A lone phenylalanine sits among a crowd of acidic side chains on one helical face of a HEPN domain-containing protein from Nitrobacteraceae. That face is the target here, and the binder is a nanobody, a small single-domain antibody. Nothing was measured: the structures and the effects described are all computed by a prediction model, so whether any of these designs really binds is unknown.

Target sequence: MADLNYVWEKFSTAIYSLAGNGPMRERLRSAYLSFHPVRIADFDDDPEMQADYREIMDRLTAWSEGYPGEGKVPSTLRQMNDEEADEVADLIIDFCFSVARARIEQARNSRT
Starting binder sequence: QVQLQESGGGLVQPGGSLRLSCAASGFALISHPMRWYRQAPGEEREFVAFIGSYTDLTNYADSVKGRFTISRDNGKNTLYLQMNSLKPEDTAVYFCVAHLRKMNYSWGQGTQVTVSS

Predicted structure:
Amino acid sequence: MADLNYVWEKFSTAIYSLAGNGPMRERLRSAYLSFHPVRIADFDDDPEMQADYREIMDRLTAWSEGYPGEGKVPSTLRQMNDEEADEVADLIIDFCFSVARARIEQARNSRT
Amino acid sequence: QVQLQESGGGLVQPGGSLRLSCAASGFALISHPMRWYRQAPGEEREFVAFIGSYTDLTNYADSVKGRFTISRDNGKNTLYLQMNSLKPEDTAVYFCVAHLRKMNYSWGQGTQVTVSS
Repeated sequence: MADLNYVWEKFSTAIYSLAGNGPMRERLRSAYLSFHPVRIADFDDDPEMQADYREIMDRLTAWSEGYPGEGKVPSTLRQMNDEEADEVADLIIDFCFSVARARIEQARNSRT
Repeated sequence: QVQLQESGGGLVQPGGSLRLSCAASGFALISHPMRWYRQAPGEEREFVAFIGSYTDLTNYADSVKGRFTISRDNGKNTLYLQMNSLKPEDTAVYFCVAHLRKMNYSWGQGTQVTVSS
């Protein structure tokens, strides 16, 4: 069973970074630092949520490193334009709602 | 404006194959995540397959892994679901779905797949 409380903690915190100040690429970097510990295995029993999470990570790792040791996420963010960054922010926000909905459903199914 | 039209459903014997198509208009398929869902009578809709925007990253429900393949032809603006080794449990109405902007989803009308002797 997925640990949706852990995922919720990480993605809900990421939302505060997106609501912050500055260029979206910088806010996405901060948001990523909040949820980067989340792994695809945290959704082993939910292939639909796995797909949503994979889209986010694929967008954030789309480019090879630009400098040695830079990392795929920083390199990708540096190369994004504003529209691409806004699209990724939308995906993160949508995913956060999906996690919240799944948490409610998980709580309902655990009641006797 | 935005429209999705599924086709290619039908009656097939167990072990058979079908290819579903989903023609999209009003938007470019490549720029949006695309999904297939299915719904059997009396059941809730079930996720089947996903293809990501631009990257062609895919994900599948466990029940169809190794048997179904999602793909697209961006030149024809058409999404596909290749279904092999079909089982009676695959009987359902299949829907293609586009994740547009924000929480906006567009659904096709559905195409019936029936797997029976």

Residues are numbered straight along each chain, not by an antibody scheme. The phenylalanine is the target's Phe97, and its acidic neighbours include Asp52, Glu55, Asp58, Asp90 and Asp94. In the starting model, the binder's Arg35 forms a salt bridge with Asp52, its Met103 packs against Phe97, and its CDR2 lies along Ala51, Glu55 and Asp58. Each candidate below is compared with the working design, the best one so far.

Q: Can you tell me whether K102R, in the binder's CDR3, improves or worsens binding to the target?

A: It is predicted to improve it, so the change is kept. Lys102 only grazes the target's Asp90 and Asp94. Arg102 packs against Asp90 and forms a salt bridge with it. The larger charged group of arginine probably engages this acidic patch more fully.

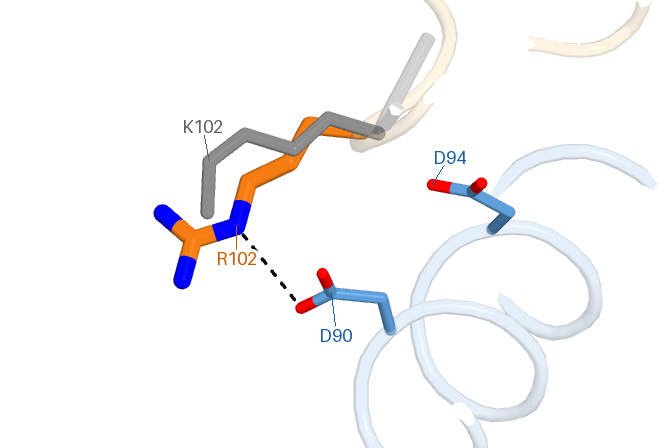
K102R beside the target's Asp90 and Asp94, with the old side chain in gray, the new one in orange and the target in blue. Only one of the repeated predictions is pictured each time, with dashes for its possible hydrogen bonds; only those that persist from model to model count as bonds in the text.

Q: Would you expect R101I, one position earlier in CDR3, to destabilise the binder–target complex?

A: Yes, the complex is predicted to be less stable, and Arg101 stays. Arg101 forms salt bridges with the target's Glu83 and Asp90, while Ile101 merely rests against Glu87. Arg102 gains a backbone hydrogen bond to Asp90, which evidently isn't enough. The likely cost is a positive charge lost from an acidic neighbourhood.

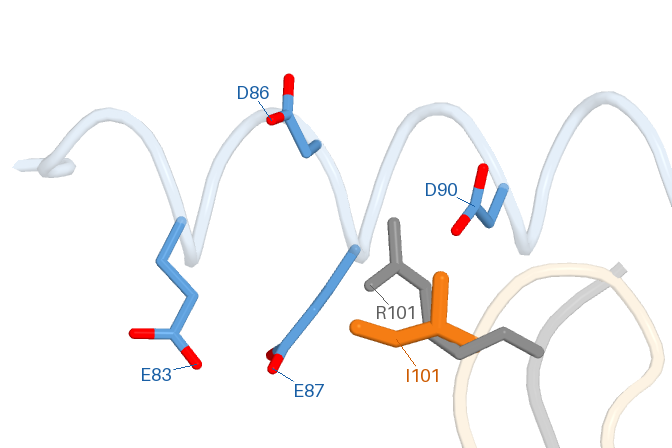
R101I near the target's Glu83, Asp86, Glu87 and Asp90.

Q: Would F50E, G52Y, T55I and N59I, all in CDR2, tighten or loosen the grip on the target?

A: Loosen it, by a wide margin in the prediction, and the working design stands. There, Phe50 packs on the target's Ala51, Gly52 lightly touches Glu55, Thr55 hydrogen-bonds to Asp58, and Asn59 packs on Ala51 and hydrogen-bonds to the backbone of Pro47. For the candidate, the model can't settle on a trustworthy arrangement. Isoleucine's inability to hydrogen-bond through its side chain may contribute, but the four changes can't be separated.

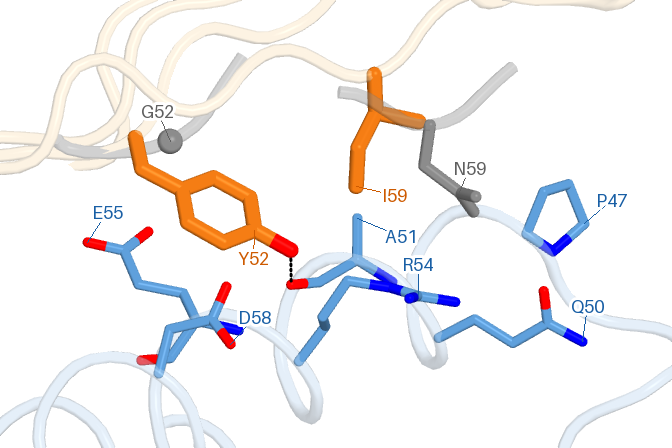
N59I and G52Y, with the target's Pro47, Gln50, Ala51, Arg54, Glu55 and Asp58.

Q: Does the variant with S53H and T55R in CDR2, plus H99F and R102F in CDR3, show enhanced affinity over the working design?

A: No, its predicted affinity is greatly diminished, and none of the four is kept. In the working design, Ser53 hydrogen-bonds to the target's Glu55 through both backbone and side chain, Thr55 to Asp58, and His99 to Asp94, while Arg102 holds Asp90. The candidate has no dependable predicted pose. Phenylalanine can't replace arginine's charge, a plausible part of the problem, though no single change can be blamed.

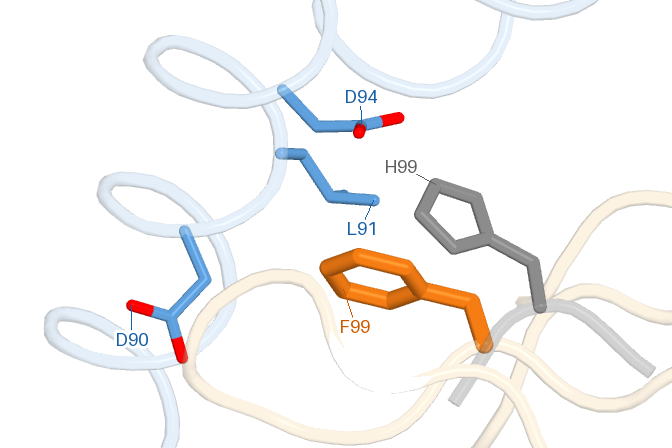
H99F near the target's Asp90, Leu91 and Asp94.

Q: Can you tell me whether G52R, a lone change in CDR2, improves or worsens binding to the target?

A: It worsens it severely, according to the prediction, so Gly52 remains. Glycine makes only slight contact with the target's Glu55, and with arginine there the model loses confidence in the whole placement. A positive charge might seem welcome near Glu55, so the likelier obstacle is the bulk of the side chain.

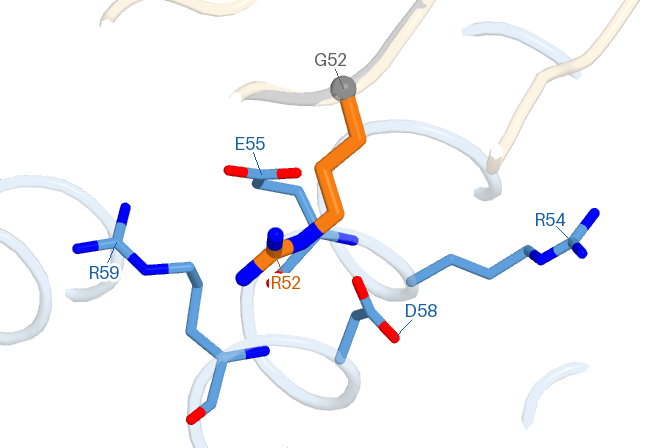
G52R laid onto the earlier design's pose, near the target's Arg54, Glu55, Asp58 and Arg59.

Q: Would you expect T55P, also in CDR2, to destabilise the binder–target complex?

A: Yes, the complex is predicted to be less stable, and Thr55 is retained. Its side chain hydrogen-bonds to the target's Asp58, whereas Pro55 keeps no lasting contact with the target. Proline's side chain has no hydroxyl to offer the aspartate, which probably explains at least some of the loss.

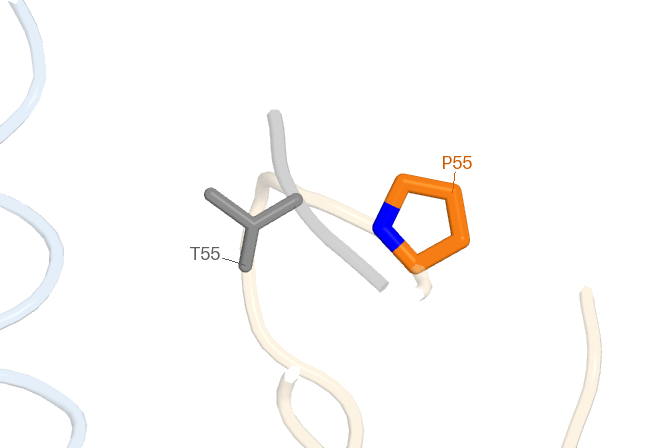
T55P, with the old binder laid onto the new pose; no target residue is close enough to be drawn.

Q: Would R102G, in CDR3, tighten or loosen the grip on the target?

A: Loosen it, the model predicts, so Arg102 stays. The arginine packs against the target's Asp90 and forms a salt bridge with it; glycine, with no side chain, does neither. Losing that charge and bulk is the likely reason.

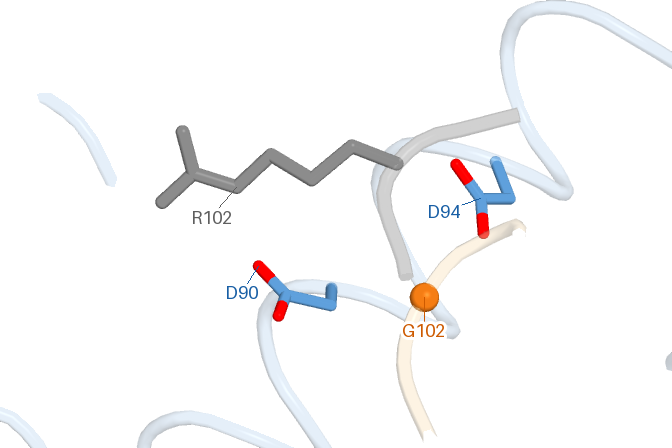
R102G near the target's Asp90 and Asp94.

Q: Does the L57S variant, changed at the far side of CDR2, show enhanced affinity over the working design?

A: Yes, predicted affinity is enhanced, and Ser57 joins the working design. Leu57 packs on the target's Arg54, while Ser57 hydrogen-bonds to Asp58 instead. A small polar side chain probably suits this charged spot better than a greasy one.

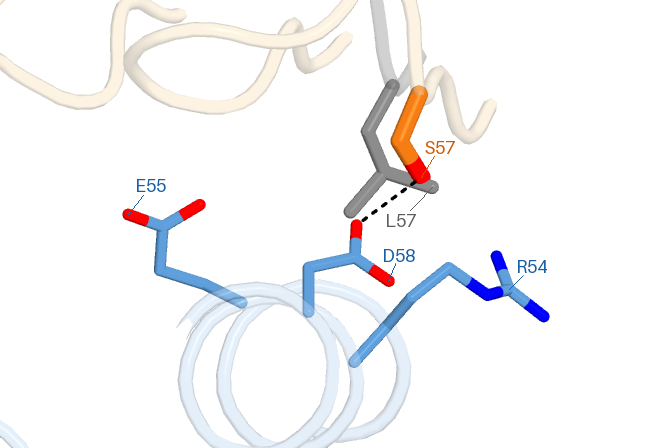
L57S near the target's Arg54, Glu55 and Asp58.

Q: Can you tell me whether S31K in CDR1, T55S in CDR2, and H99R and N104R in CDR3 together improve or worsen binding to the target?

A: Together they are predicted to improve it, and all four are carried forward. The clearest difference is at position 99. His99 hydrogen-bonds to and packs on the target's Asp94; Arg99 forms salt bridges with Asp90 and Asp94, hydrogen-bonds to the backbone of Asp90 and packs on Leu91. Ser55 brushes Asp58 much as Thr55 does, and Lys31 and Arg104 have no steady contact with the target. Nearby, Arg101 gains a hydrogen bond to the backbone of Asp86, while Arg102 swaps its side-chain hold on Asp90 for a backbone hydrogen bond. Added positive charge facing an acidic surface may help, but the share owed to each change is unknown.

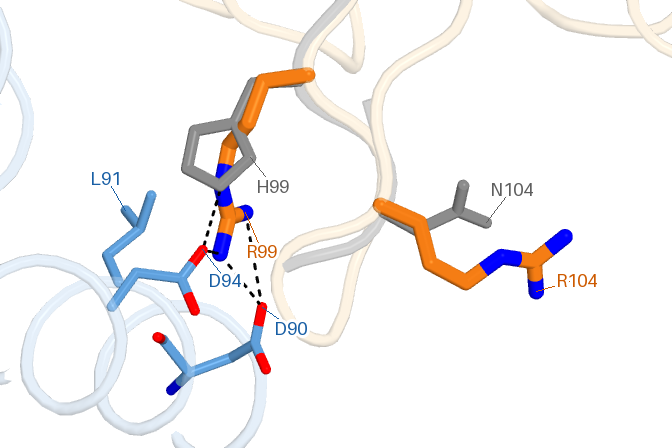
H99R and N104R, with the target's Asp90, Leu91 and Asp94.

Q: Would you expect M103F, in CDR3, to destabilise the binder–target complex?

A: Yes, the complex is predicted to be less stable, and Met103 is kept. Both side chains pack on the target's Phe97, but the candidate loses residue 103's backbone hydrogen bond to Asp94 and Arg101's bond to the backbone of Asp86. Phenylalanine's rigid ring may fit less easily here than flexible methionine.

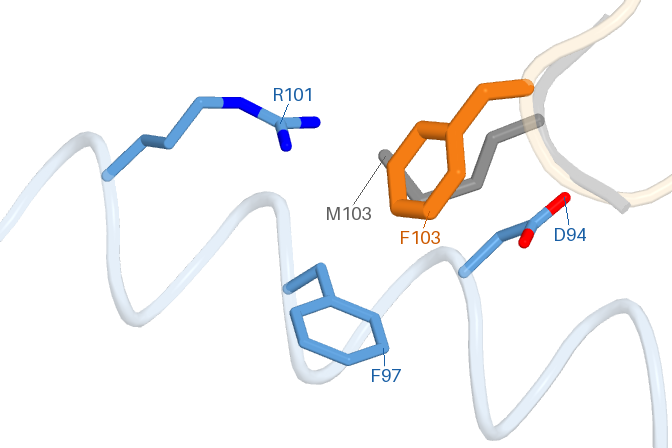
M103F near the target's Asp94, Phe97 and Arg101.

Q: Would I30V in CDR1, S53G and S57L in CDR2, and R99K in CDR3 tighten or loosen the grip on the target?

A: Loosen it, and by a lot in the prediction; the working design is unchanged. Gly53 has a backbone hydrogen bond to the target's Asp58 in place of Ser53's bonds to Glu55. Leu57 gives up Ser57's bond to Asp58, and Lys99 makes only light contacts where Arg99 had salt bridges with Asp90 and Asp94. Position 30 touches nothing steadily either way. Arg35 trades Glu48 for Glu55, and both Arg101 and Arg102 lose their hydrogen bonds. Fewer polar links to the acidic surface may explain the drop, without showing which change matters most.

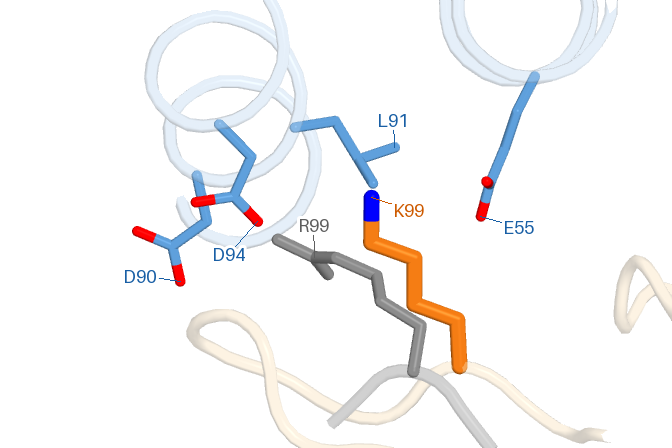
R99K near the target's Glu55, Asp90, Leu91 and Asp94.

Q: Does the variant with F50L, G52K and S57H in CDR2 and M103S in CDR3 show enhanced affinity over the working design?

A: No, predicted affinity is far lower, and all four are dropped. Phe50 packs on the target's Ala51, Ser57 hydrogen-bonds to Asp58, and Met103 packs on Phe97; the candidate yields no binding arrangement the model trusts. Serine is a small, polar stand-in for methionine against an aromatic ring, which may hurt, but the group hides each change's effect.

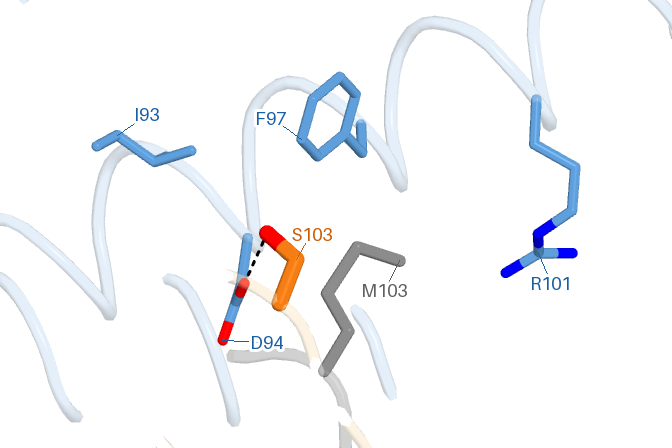
M103S near the target's Ile93, Asp94, Phe97 and Arg101.

Q: Can you tell me whether P33G in CDR1, G52Y and S53A in CDR2, and R101E in CDR3 improve or worsen binding to the target?

A: They are predicted to worsen it drastically, and none is adopted. In the working design, Pro33 packs on the target's Glu55, Ser53 hydrogen-bonds to that same residue, and Arg101 reaches the backbone of Asp86. With the changes, no reliable interface emerges. Glu101 puts a negative charge near other negative charges, a probable handicap, though not one isolated here.

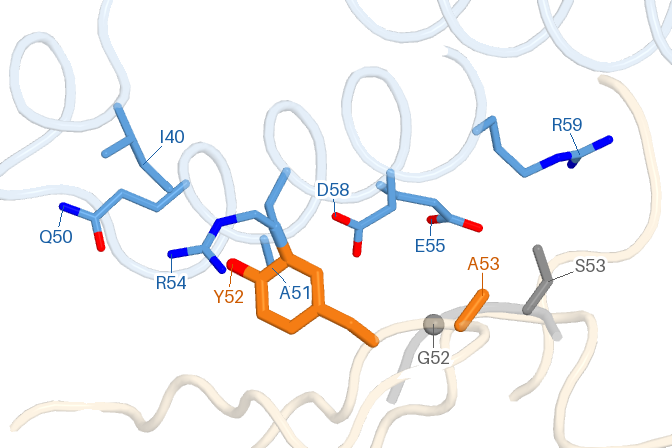
G52Y and S53A, with the target's Ile40, Gln50, Ala51, Arg54, Glu55, Asp58 and Arg59.

Q: Would you expect R102K, in CDR3, to destabilise the binder–target complex?

A: No, predicted stability stays about the same, and the working design keeps Arg102. Either residue makes the same backbone hydrogen bond to the target's Asp90. Around it, Arg99 packs on Asp94 and Tyr105 gains a hydrogen bond to Asp94, while Arg101 and Met103 lose theirs. With Arg99 now present, the choice between two positively charged residues at 102 probably matters less.

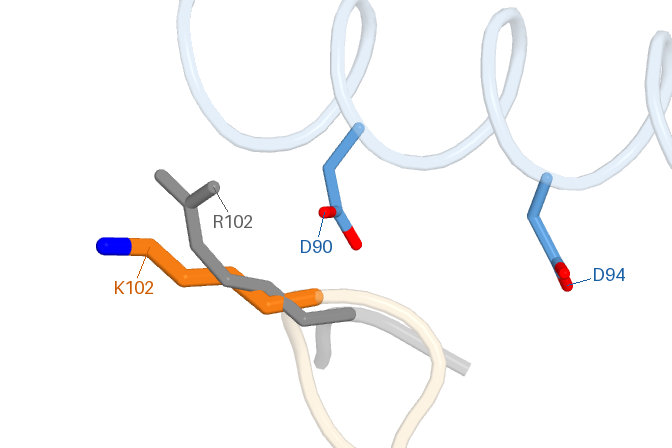
R102K near the target's Asp90 and Asp94.

Q: Would L100I, in CDR3, tighten or loosen the grip on the target?

A: Loosen it, the model predicts, so Leu100 stays. Leu100 itself scarcely meets the target's Asp90, and Ile100 has no steady contact. The larger differences lie elsewhere: Arg35 loses its salt bridge with Glu48 and Arg99 its links to Asp90, although Arg102 regains a salt bridge there. The contacts don't show why so similar a side chain would cause this.

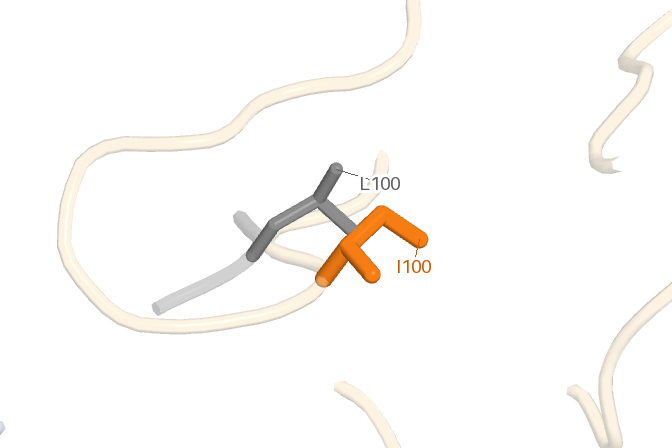
L100I, where no target residue is close enough to be drawn.

Q: Does the R35W variant, changed in CDR1, show enhanced affinity over the working design?

A: No, predicted affinity falls sharply, and Arg35 is kept. It forms salt bridges with the target's Glu48 and Asp52; with tryptophan, the model finds no pose it can stand behind. Tryptophan is large but uncharged, so it can't balance those two acids, the likeliest reason for the drop.

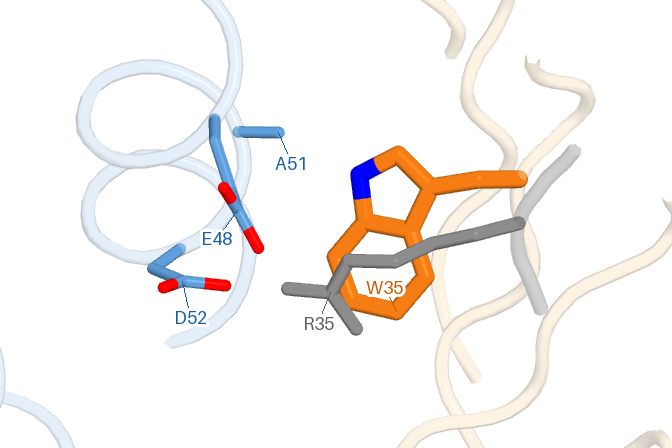
R35W near the target's Glu48, Ala51 and Asp52.

Q: Can you tell me whether N59D, at the end of CDR2, improves or worsens binding to the target?

A: It is predicted to worsen it greatly, so Asn59 stays. Asn59 hydrogen-bonds to Gln50 and to the backbone of Pro47 on the target. Asp59 loses both and gains a salt bridge with Arg54, while Met103 loses its backbone bond to Asp94. A new negative charge on a largely acidic surface probably costs more than that one salt bridge returns.

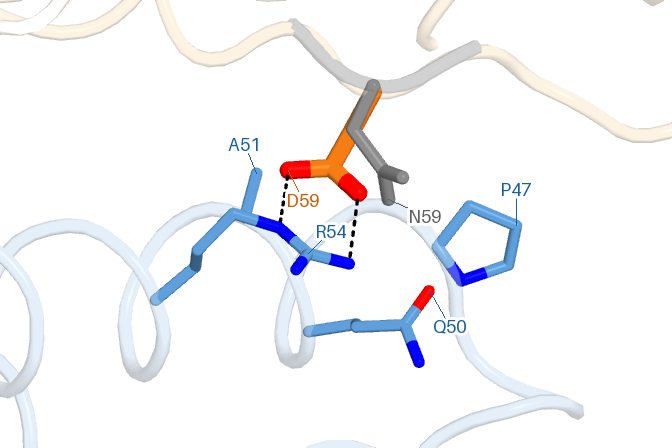
N59D near the target's Pro47, Gln50, Ala51 and Arg54.

Q: Would you expect F50Q, G52Q, S53E and S55D, all in CDR2, to destabilise the binder–target complex?

A: Yes, strongly so in the prediction, and the working design is left as it was. It has Phe50 on the target's Ala51, Ser53 bonded to Glu55 and Ser55 close to Asp58. The candidate has no convincing pose. Glu53 and Asp55 would set negative charges beside negative charges, a likely source of repulsion, though the changes were only tried together.

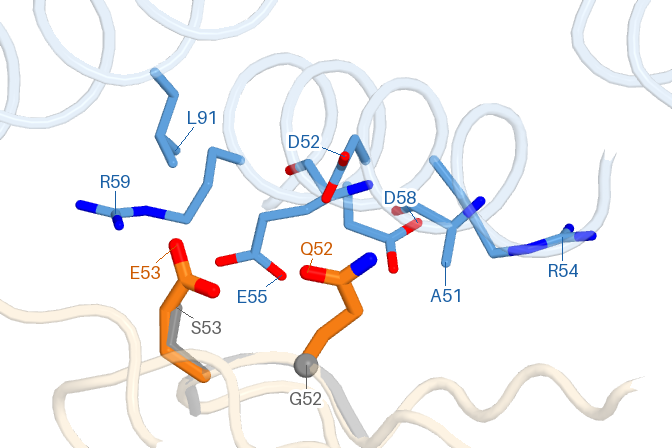
S53E and G52Q laid onto the earlier design's pose, near the target's Ala51, Asp52, Arg54, Glu55, Asp58, Arg59 and Leu91.

The best design overall is therefore the one carrying S31K, T55S, L57S, H99R, K102R and N104R. It is predicted to bind far better than the start, with moderate confidence in its modelled interface.

Final binder sequence: QVQLQESGGGLVQPGGSLRLSCAASGFALIKHPMRWYRQAPGEEREFVAFIGSYSDSTNYADSVKGRFTISRDNGKNTLYLQMNSLKPEDTAVYFCVARLRRMRYSWGQGTQVTVSS

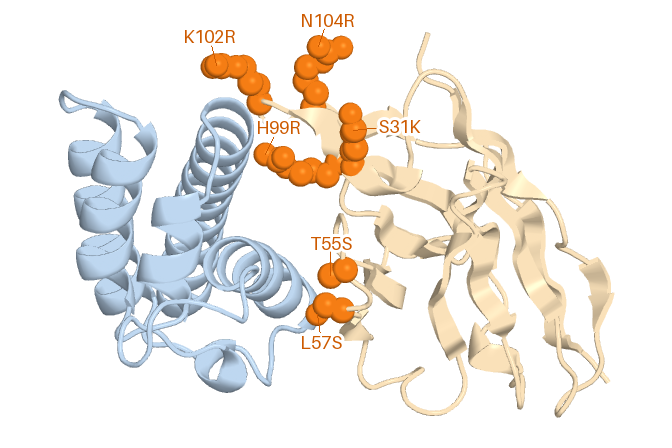
The whole final complex, with the target in pale blue, the binder in pale orange and the side chains that differ from the start as orange spheres.

So what does this target want from a binder? Above all, the predictions favor positive charge facing its acids. Arg35 answers Glu48 and Asp52, and losing it alone is costly. In CDR3, position 101 favors arginine over isoleucine. Position 102 wants a positive side chain: arginine beats lysine at first, but the two are level once Arg99 is in place. Arginine at 99 looks valuable too, though it was only ever changed in company.

CDR2 asks for something quieter. Position 52 favors glycine: arginine alone is predicted to be very harmful, and every group with a larger residue there fares badly. Position 57 prefers serine to leucine, and position 55 suits a small hydroxyl side chain and not proline. Asn59 should stay, since even aspartate is a poor substitute. Ser53 and Phe50 look worth keeping, one for its bonds to Glu55 and the other for its packing on Ala51, but neither was tested alone.

Against Phe97, methionine at 103 is favored over phenylalanine, and Leu100 is best left alone even though its contacts don't say why. The things to avoid are added negative charge, bulk at position 52, and swaps that give up a polar link to the acids without replacing it.